# A nanobody against a Sel1 repeat family protein

The target is a Sel1 repeat family protein from Bacteroidaceae.

Target sequence: MADPQYQNQKAYEYGKALGLCGKGQAALVHGNYKEAFDAFEEAMKLENAEAMFFIGVCCELGMGVNVNHELAKECYSLGSQYGSINAKQAIERINQNGFWPATDQTRQNFRNALKMQIEIQGNAAMMNRNFNNSNQSNSTKDYGACPNCHGTGRCTMCAGRGEWKDNNGIYHDCSICHGGGQCPSCHGSGKLR

Starting nanobody, numbered sequentially along the chain: QVQLVESGGGLVQAGGSLRLSCAASGFTGYVWRMEWYRQAPGKEREGVAGIYSSGHGTRYADSVKGRFTISRDNAKNTVYLQMNSLKPEDTAVYYCNVHEWERITEPKSYWGQGTQVTVSA

Predicted starting complex, target first:
């Protein structure tokens, strides 16, 4: 290692990229396509592989950008090279079945699937935690609840933990909440903004 | 101003080795991919090797796999092509090609002026 300050900078950028990608996903779920695309683009500049996948989806479905199938394939290919399983699967899908039609229905279907994926990850993280926190007092659910956290105020990506462990056993601050555990959309309030 | 400075070409006997360098500077956008191409007399330019900014994702033309190695020095923003077991068929002008973007929807690429590699029988 020729420069420890260079290595510390790369570690910081890795975490920032995770946070930007999570910001993009939250914006995408809320239908804020331009905001989502811009966040993914910034995360891609910091070499986040999932952001490359999401840029590909945006280009395939016309979310925040005009439909561009060649750019979508390039972004999927790059994401796959950087280790995105989702990007690899997108390439396989396109080779087998062609591109998804860029309609409101396909965009909504993708957003619904993304929302469910975020909720599944939050639930899985909760199941991996000690249930000692399961007795927290819950507010009465109302229809003004934040659609990202469903009224809990907790970051759905980490389920309020603030961190996650990669396949190599290394802990990282949650890219969505940056270690705070709060829902980034409502900032912990649990209410619709 | 974008500048690509290629070096390392020359005359070598078959079976020999050369190391090409391409130092890139003056970019205002994100340099995400650096590649080597070559063009033999009377032939079209063809890709030889590529590498992403992370140093991962190396790619090689089938004709050079196992003999050529692409690498990158991020601190110097320089890409290298180590060429071993050279054959007369490798004789060509070798070009550095660098890709950047400020917006992913508007990518740009830049070519070096090329460096001659001649492999004698």
């Amino acid at each position: 290692m020729a420069d420890p300050q260079y290595q510390n900078q790369k570690a910081y950028e890795y975490g920032k990229a995770l946070g930007l990608c999570g910001k993009g996903q939250a914006a995408l779920v809320h239908g804020n396509y331009k905001e989502a695309f811009d966040a993914f683009e910034e995360a891609m500049k910091l070499e986040n592989a999932e952001a490359m996948f999401f840029i590909g989806v945006c280009c395939e479905l016309g979310m925040g950008v005009n439909v561009n199938h060649e750019l979508a394939k390039e972004c999927y290919s790059l994401g796959s090279q950087y280790g995105s399983i989702n990007a690899k699967q997108a390439i396989e899908r396109i080779n087998q079945n062609g591109f998804w039609p860029a309609t409101d229905q396909t965009r909504q279907n993708f957003r619904n699937a993304l929302k469910m994926q975020i909720e599944i990850q939050g639930n899985a993280a909760m199941m991996n935690r000690n249930f000692n926190n399961s007795n927290q007092s819950n507010s009465t659910k109302d229809y003004g609840a934040c659609p990202n956290c469903h009224g809990t105020g907790r970051c759905t990506m980490c389920a309020g933990r603030g961190e996650w462990k990669d396949n190599n056993g290394i802990y990282h601050d949650c890219s969505i909440c940056h270690g705070g555990g709060q829902c980034p959309s409502c900032h912990g309030s649990g209410k619709l903004r | 101003q974008v500048q690509l400075v290629e070096s390392g070409g020359g005359l070598v006997q078959a079976g020999g080795s050369l190391r090409l360098s391409c130092a890139a500077s003056g970019f205002t956008g994100y340099v995400w991919r650096m590649e080597w191409y070559r063009q033999a007399p009377g032939k079209e330019r063809e890709g030889v090797a590529g590498i992403y900014s992370s140093g991962h994702g190396t790619r090689y033309a089938d004709s050079v796999k196992g003999r050529f190695t692409i690498s990158r020095d991020n601190a110097k923003n320089t890409v290298y092509l180590q060429m071993n077991s050279l054959k007369p068929e490798d004789t060509a002008v070798y070009y550095c090609n660098v890709h950047e973007w400020e917006r992913i929807t508007e990518p740009k690429s830049y070519w070096g002026q090329g460096t001659q590699v001649t492999v004698s029988a």

All structures and binding effects here are computational predictions, not experimental measurements.

## CDR3 and the target surface around Glu41

Computationally, the binder carrying Ile104→Met binds far less favorably than the starting design, our reference. In CDR3, Ile104 packs against the target's Phe37, Glu41, Met44 and Leu71, and its backbone hydrogen-bonds to Glu41. The mutant has no reliable docked position. Methionine is also hydrophobic, so the patch probably selects for shape as well, preferring a compact, branched side chain.

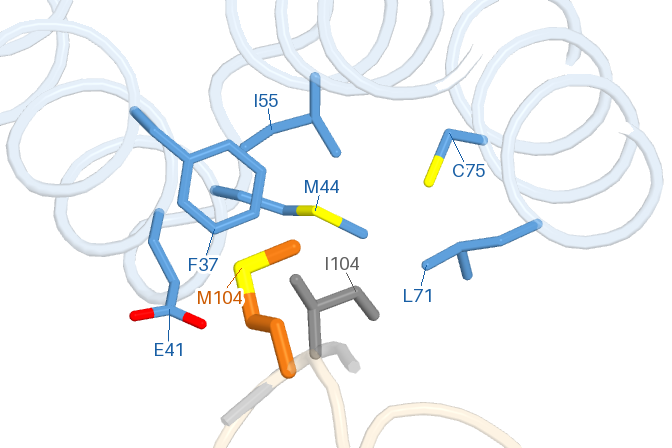
Ile104→Met overlaid on the reference pose near target Phe37, Glu41, Met44 and Leu71, with the old side chain gray, the new one orange and target residues blue. In every panel, a dashed line is a polar contact in that particular model; the description keeps to bonds found in a majority of the models.

The predicted effect of Arg103→Tyr on target engagement is a large reduction. Binder Arg103 forms salt bridges with the target's Asp38 and Glu41 and lies against Glu41, although the target's positively charged Lys34 is close by. With tyrosine, no dependable complex emerges. A neutral ring cannot form salt bridges, which suggests that the acidic pair matters more than the nearby like charge.

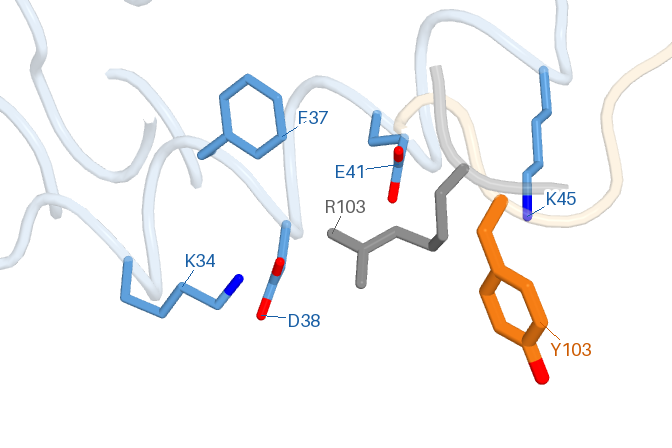
Arg103→Tyr overlaid on the reference pose, with target Lys34, Asp38 and Glu41.

With Trp101→Glu on the binder, predicted affinity falls sharply. The tryptophan rests on the target's Glu41, Met44 and Lys45, whereas the mutant's placement is uncertain. Even charged residues have nonpolar stems for a broad ring to cover. Glutamate offers much less surface and may also be repelled by target Glu41.

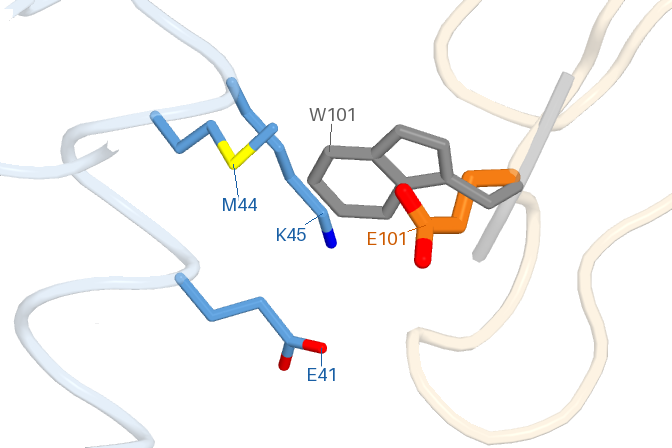
Trp101→Glu overlaid on the reference pose, with target Glu41, Met44 and Lys45.

Our calculations indicate that Thr105→Phe strongly disfavors complex formation. Binder Thr105 sits against the target's Phe37 and Val65, and the mutant cannot be docked with confidence. Those hydrophobic neighbors might seem to invite a ring, but there may be room only for something small.

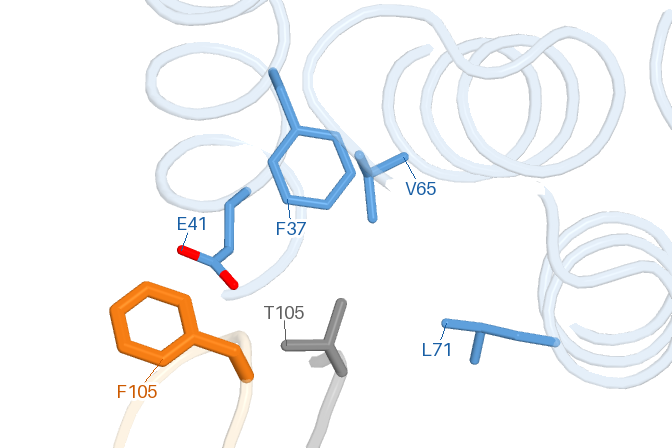
Thr105→Phe overlaid on the reference pose, with target Phe37, Val65 and Leu71.

## CDR3 and the neighboring loops

The next mutant is Gly29→Ser + Tyr30→Trp + His99→Gly + Arg103→Lys, and the predicted outcome for binding is a decline. In the reference, Tyr30 of CDR1 leans on the target's Lys45, while binder Gly29 and His99 make no lasting contact. The mutant yields no trustworthy pose. Lysine keeps the charge at 103 and tryptophan keeps a ring at 30, but preserving chemical class does not protect this combination. No single mutation can be blamed.

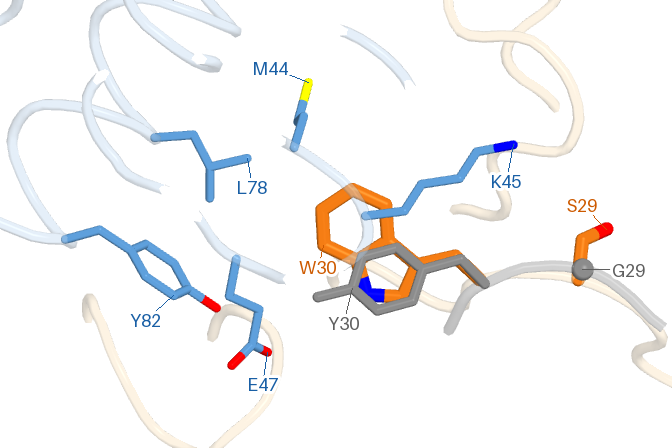
Tyr30→Trp and Gly29→Ser, with target Met44, Lys45 and Glu47.

In the model, the binder carrying Tyr30→Asp + Ser54→Asp + Trp101→Gln + Ile104→Arg binds much less favorably than the reference. Ser54, in CDR2, originally touches and hydrogen-bonds to the target's Tyr82. The other mutations replace packing residues with polar or charged ones, and no clear binding mode remains. Arginine seems poorly suited to the target's Phe37 and Leu71, though its share of the loss is unknown.

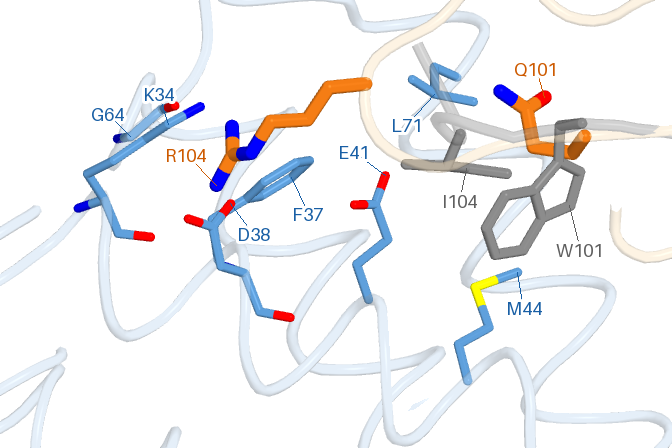
Ile104→Arg and Trp101→Gln overlaid on the reference pose, with target Phe37, Glu41, Met44 and Leu71.

For Trp101→His, computed target engagement is greatly reduced. Where tryptophan covers the target's Glu41, Met44 and Lys45, histidine gives no reliable pose. Histidine is aromatic but smaller and more polar. Taken with the glutamate mutant, this suggests that the position needs a large nonpolar face.

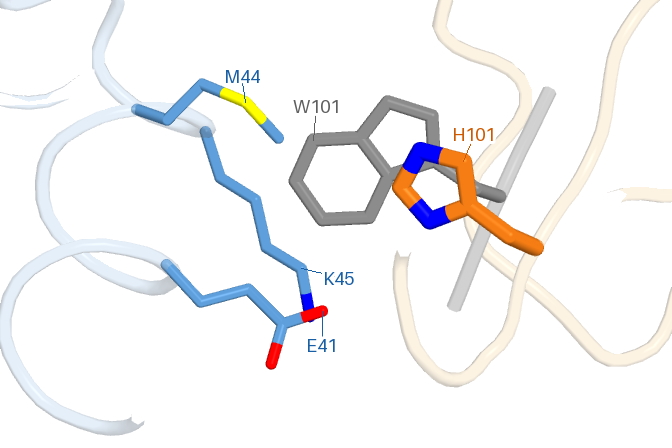
Trp101→His, with target Glu41, Met44 and Lys45.

With His99→Val on the binder, predicted affinity increases. Neither residue, at the base of CDR3, touches the target steadily, so the changes appear elsewhere. Binder Trp32 now packs on the target's Met44, a contact Trp101 gives up, and both Trp32 and Tyr52 gain hydrogen bonds to the target's Glu74. Valine favors extended backbones and may help seat the loops. This mutant becomes the reference.

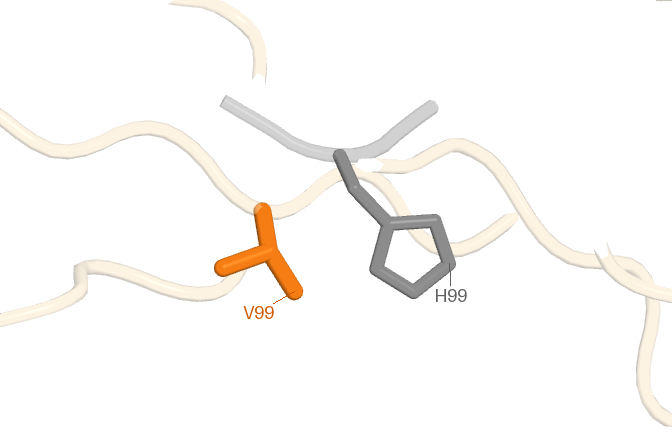
His99→Val, with no target residue near enough to draw.

The calculations indicate that Tyr30→Ala + Tyr52→Lys + Trp101→Gln + Arg103→Asn heavily disfavors the complex. In the reference, Tyr52 hydrogen-bonds to the target's Glu74 and packs against Glu74 and Leu78. The mutant, which has no convincing docked position, lacks this ring, the rings facing target Lys45 and the charge facing target Asp38 and Glu41. Lysine could in principle pair with Glu74, but any such benefit is hidden among the other changes.

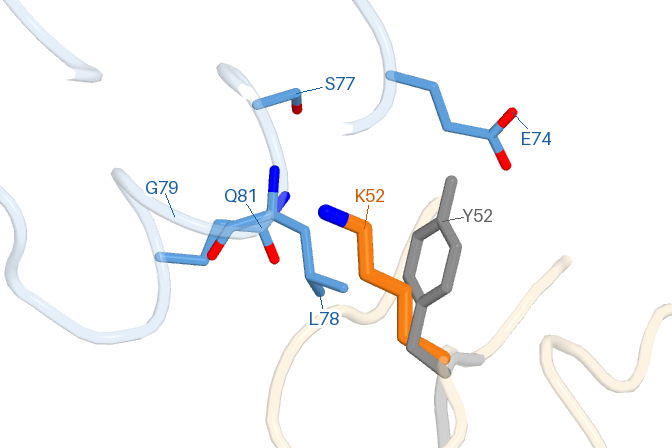
Tyr52→Lys overlaid on the reference pose, with target Glu74, Leu78 and Gln81.

## CDR2, target Tyr82 and their surroundings

The binder next receives Ser54→Gly, and the predicted outcome is an improvement. Serine packs on the target's Glu47 and Tyr82 and hydrogen-bonds to Tyr82. Glycine gives up the packing but bonds to Tyr82 through its backbone. Its flexibility may let the CDR2 turn fit this surface more comfortably. Gly54 joins Val99 in the reference.

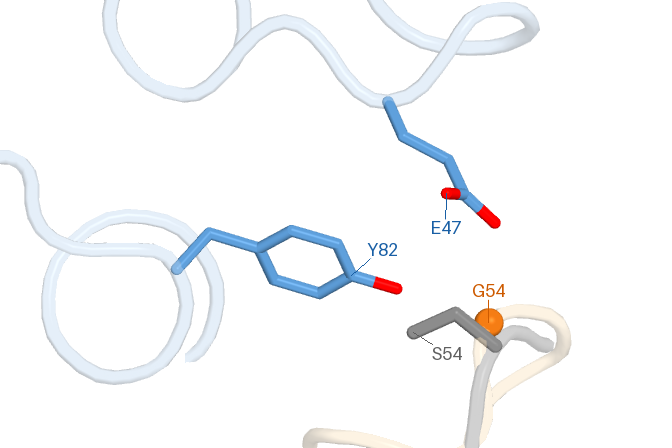
Ser54→Gly, with target Glu47 and Tyr82.

Computationally, the binder carrying Glu100→Asp binds comparably to the reference. Neither acidic side chain keeps a contact with the target, so shortening it plausibly costs little. A backbone hydrogen bond appears between binder Gly57 and target Gln81 without a clear benefit. The reference keeps Glu100.

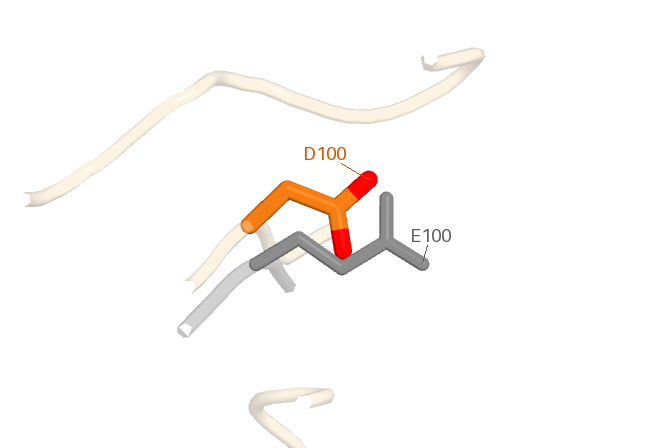
Glu100→Asp, with no target residue near enough to draw.

The modelled effect of Tyr52→Phe + Gly54→Ala + Arg103→Ser + Ile104→Tyr is a steep drop in target engagement. The mutant has no dependable pose. It lacks the hydroxyl that can bond to target Glu74 and the charge that pairs with target Asp38 and Glu41. It also adds bulk beside the target's Tyr82 and Phe37. Any of these could contribute.

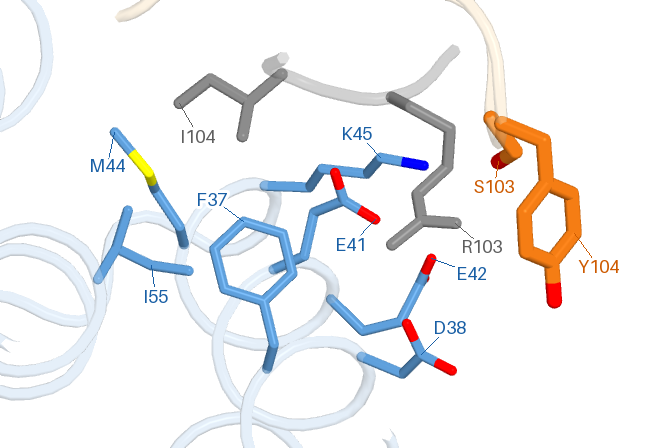
Ile104→Tyr and Arg103→Ser overlaid on the reference pose, with target Phe37, Asp38, Glu41 and Met44.

With Gly29→Asn + Gly50→Ala + Ile51→Val + Ser53→Asn, predicted affinity rises above the reference. Binder positions 29, 50 and 51 make no steady target contact before or after. Ser53 only grazes the target's Glu47, whereas Asn53 makes a backbone hydrogen bond to the target's Tyr82. A better-shaped CDR2 is one possible explanation, but the gain belongs to the set, and all four mutations are carried forward.

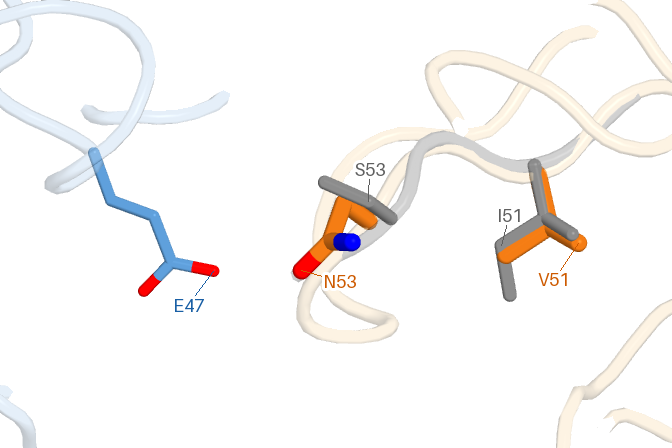
Ser53→Asn and Ile51→Val near target Glu47, with the earlier binder overlaid on the new pose.

## Side chains facing target Lys45, Glu74 and Phe37

Our calculations indicate that Tyr30→Lys strongly disfavors complex formation. Tyrosine packs against the target's Lys45, which the new lysine hardly reaches. Binder Glu102 gains a backbone hydrogen bond to Lys45, but Tyr52 loses its packing on target Glu74, and Thr58 its backbone bond to target Gln81. Losing the ring appears to disturb even CDR2, and repulsion between the lysines may add to the cost.

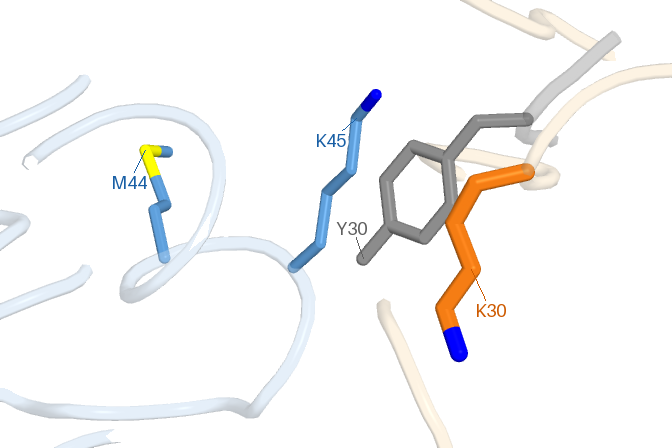
Tyr30→Lys, with target Met44 and Lys45.

The binder is changed by Tyr30→Arg + Tyr52→Met + Gly54→Tyr + Ile104→Val, and predicted binding declines steeply. The pose shifts. Arg30 only brushes the target's Lys45, and Tyr54 makes only glancing contact with the target's Lys10 and Glu47. Met52 packs on target Leu78 and Tyr82 but has no bond to Glu74. Val104 keeps most of isoleucine's contacts, exchanging target Leu71 for Ile55.

Elsewhere, binder Arg59 settles against target Gln81, while Trp32, Thr58 and Trp101 lose interactions with target Glu74, Gln81 and Glu41, respectively. With so much altered, valine cannot be judged alone.

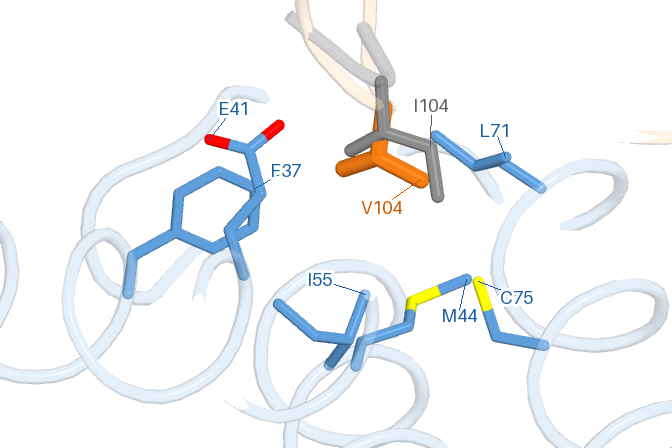
Ile104→Val, with target Phe37, Glu41, Met44, Ile55 and Leu71.

In the model, the binder carrying Tyr52→Phe binds far less favorably than the reference. Phenylalanine still packs on the target's Leu78, but both the hydrogen bond and the packing with target Glu74 disappear. Only a hydroxyl has been removed, so its bond to the carboxylate is probably important. Lysine and methionine, tried here in combinations, also lack that group.

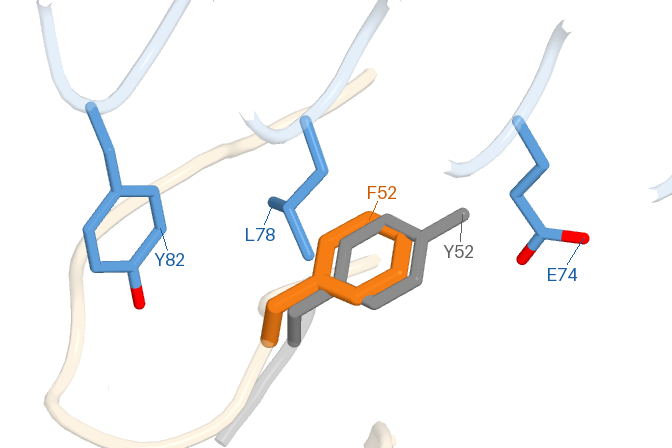
Tyr52→Phe, with target Glu74, Leu78 and Tyr82.

For Tyr30→Pro, predicted target engagement is much reduced. Proline makes no lasting contact where tyrosine lies against the target's Lys45, and a backbone hydrogen bond from binder Glu102 to Lys45 again fails to compensate. Proline may distort CDR1, but since it is uncharged, the likelier cause shared with the lysine mutant is the loss of tyrosine's packing.

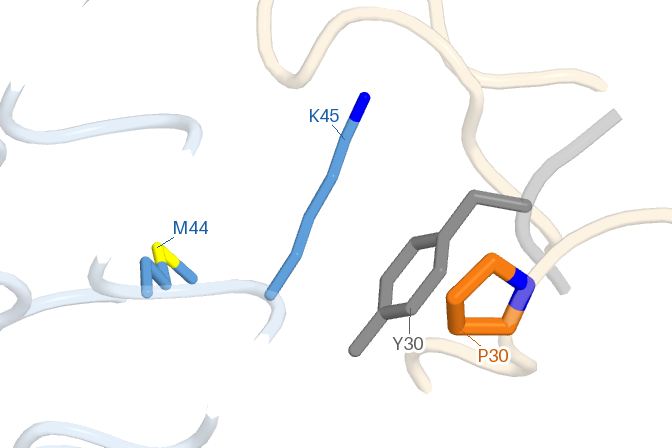
Tyr30→Pro, with target Met44 and Lys45.

With Ile104→Thr on the binder, computed affinity decreases greatly. Threonine retains none of isoleucine's contacts with the target's Phe37, Glu41, Met44 and Leu71, and the pose shifts. Binder Thr105 leaves target Phe37 and Val65. Trp101 moves off target Lys45 to touch Leu71 and hydrogen-bond to Glu41, while Trp32 meets target Cys75. Threonine is branched like isoleucine but smaller and polar. Read alongside methionine, this suggests that the patch needs both shape and hydrophobicity.

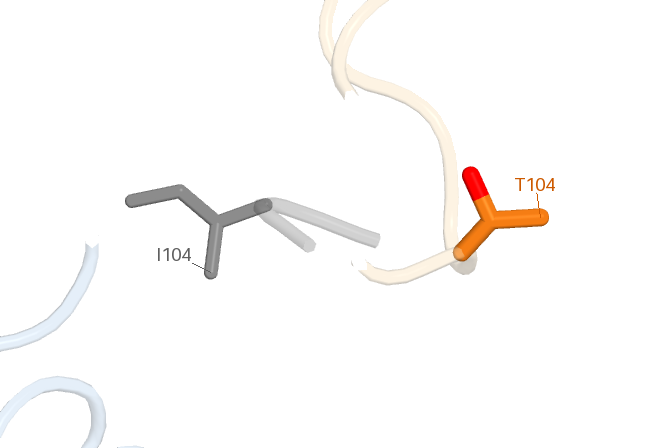
Ile104→Thr, with the earlier binder overlaid on the new pose and no target residue near enough to draw.

## The interface as a whole

The best design carries Gly29→Asn + Gly50→Ala + Ile51→Val + Ser53→Asn + Ser54→Gly + His99→Val. It is predicted to bind far better than the starting nanobody, with moderate confidence in the modelled interface.

Final sequence: QVQLVESGGGLVQAGGSLRLSCAASGFTNYVWRMEWYRQAPGKEREGVAAVYNGGHGTRYADSVKGRFTISRDNAKNTVYLQMNSLKPEDTAVYYCNVVEWERITEPKSYWGQGTQVTVSA

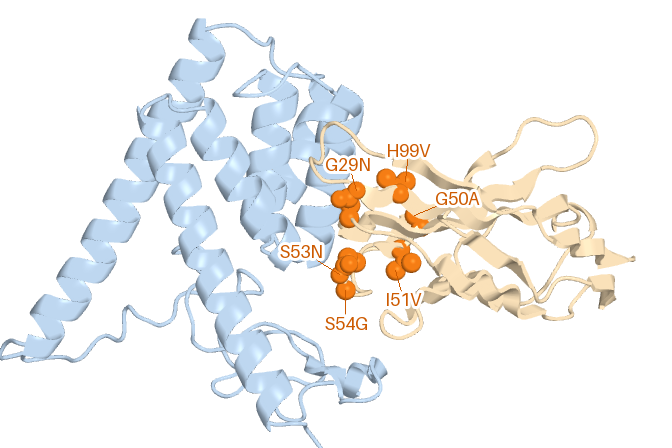
The final complex, with the target pale blue, the binder pale orange and side chains that differ from the start shown as orange spheres.

The predictions favor a CDR3 fitted closely to the target helix around Glu41. On the binder, that means a branched hydrophobic Ile104 against target Phe37, Met44 and Leu71, and a small Thr105 beside target Phe37 and Val65. Arg103 supplies positive charge for target Asp38 and Glu41, Trp101 spreads a broad ring over target Glu41, Met44 and Lys45, and Tyr30 also covers Lys45.

Around target Glu74 and Leu78, they favor rings that can donate hydrogen bonds, as binder Tyr52 and Trp32 do. Binder Arg33 adds a salt bridge to Glu74, though neither it nor Trp32 is tested by mutation. At target Gln81 and Tyr82, CDR2 contributes backbone hydrogen bonds from Thr58 and Asn53 and packing from His56, with glycine preferred to serine at 54.

The predictions argue against shrinking the rings at binder positions 30 and 101, removing the charge at 103 or the hydroxyl at 52, making 104 unbranched or polar, and putting a bulky ring at 105. The computed gains come instead from the CDR2 turn and from supporting positions such as Val99, with the main packing and charged side chains left intact.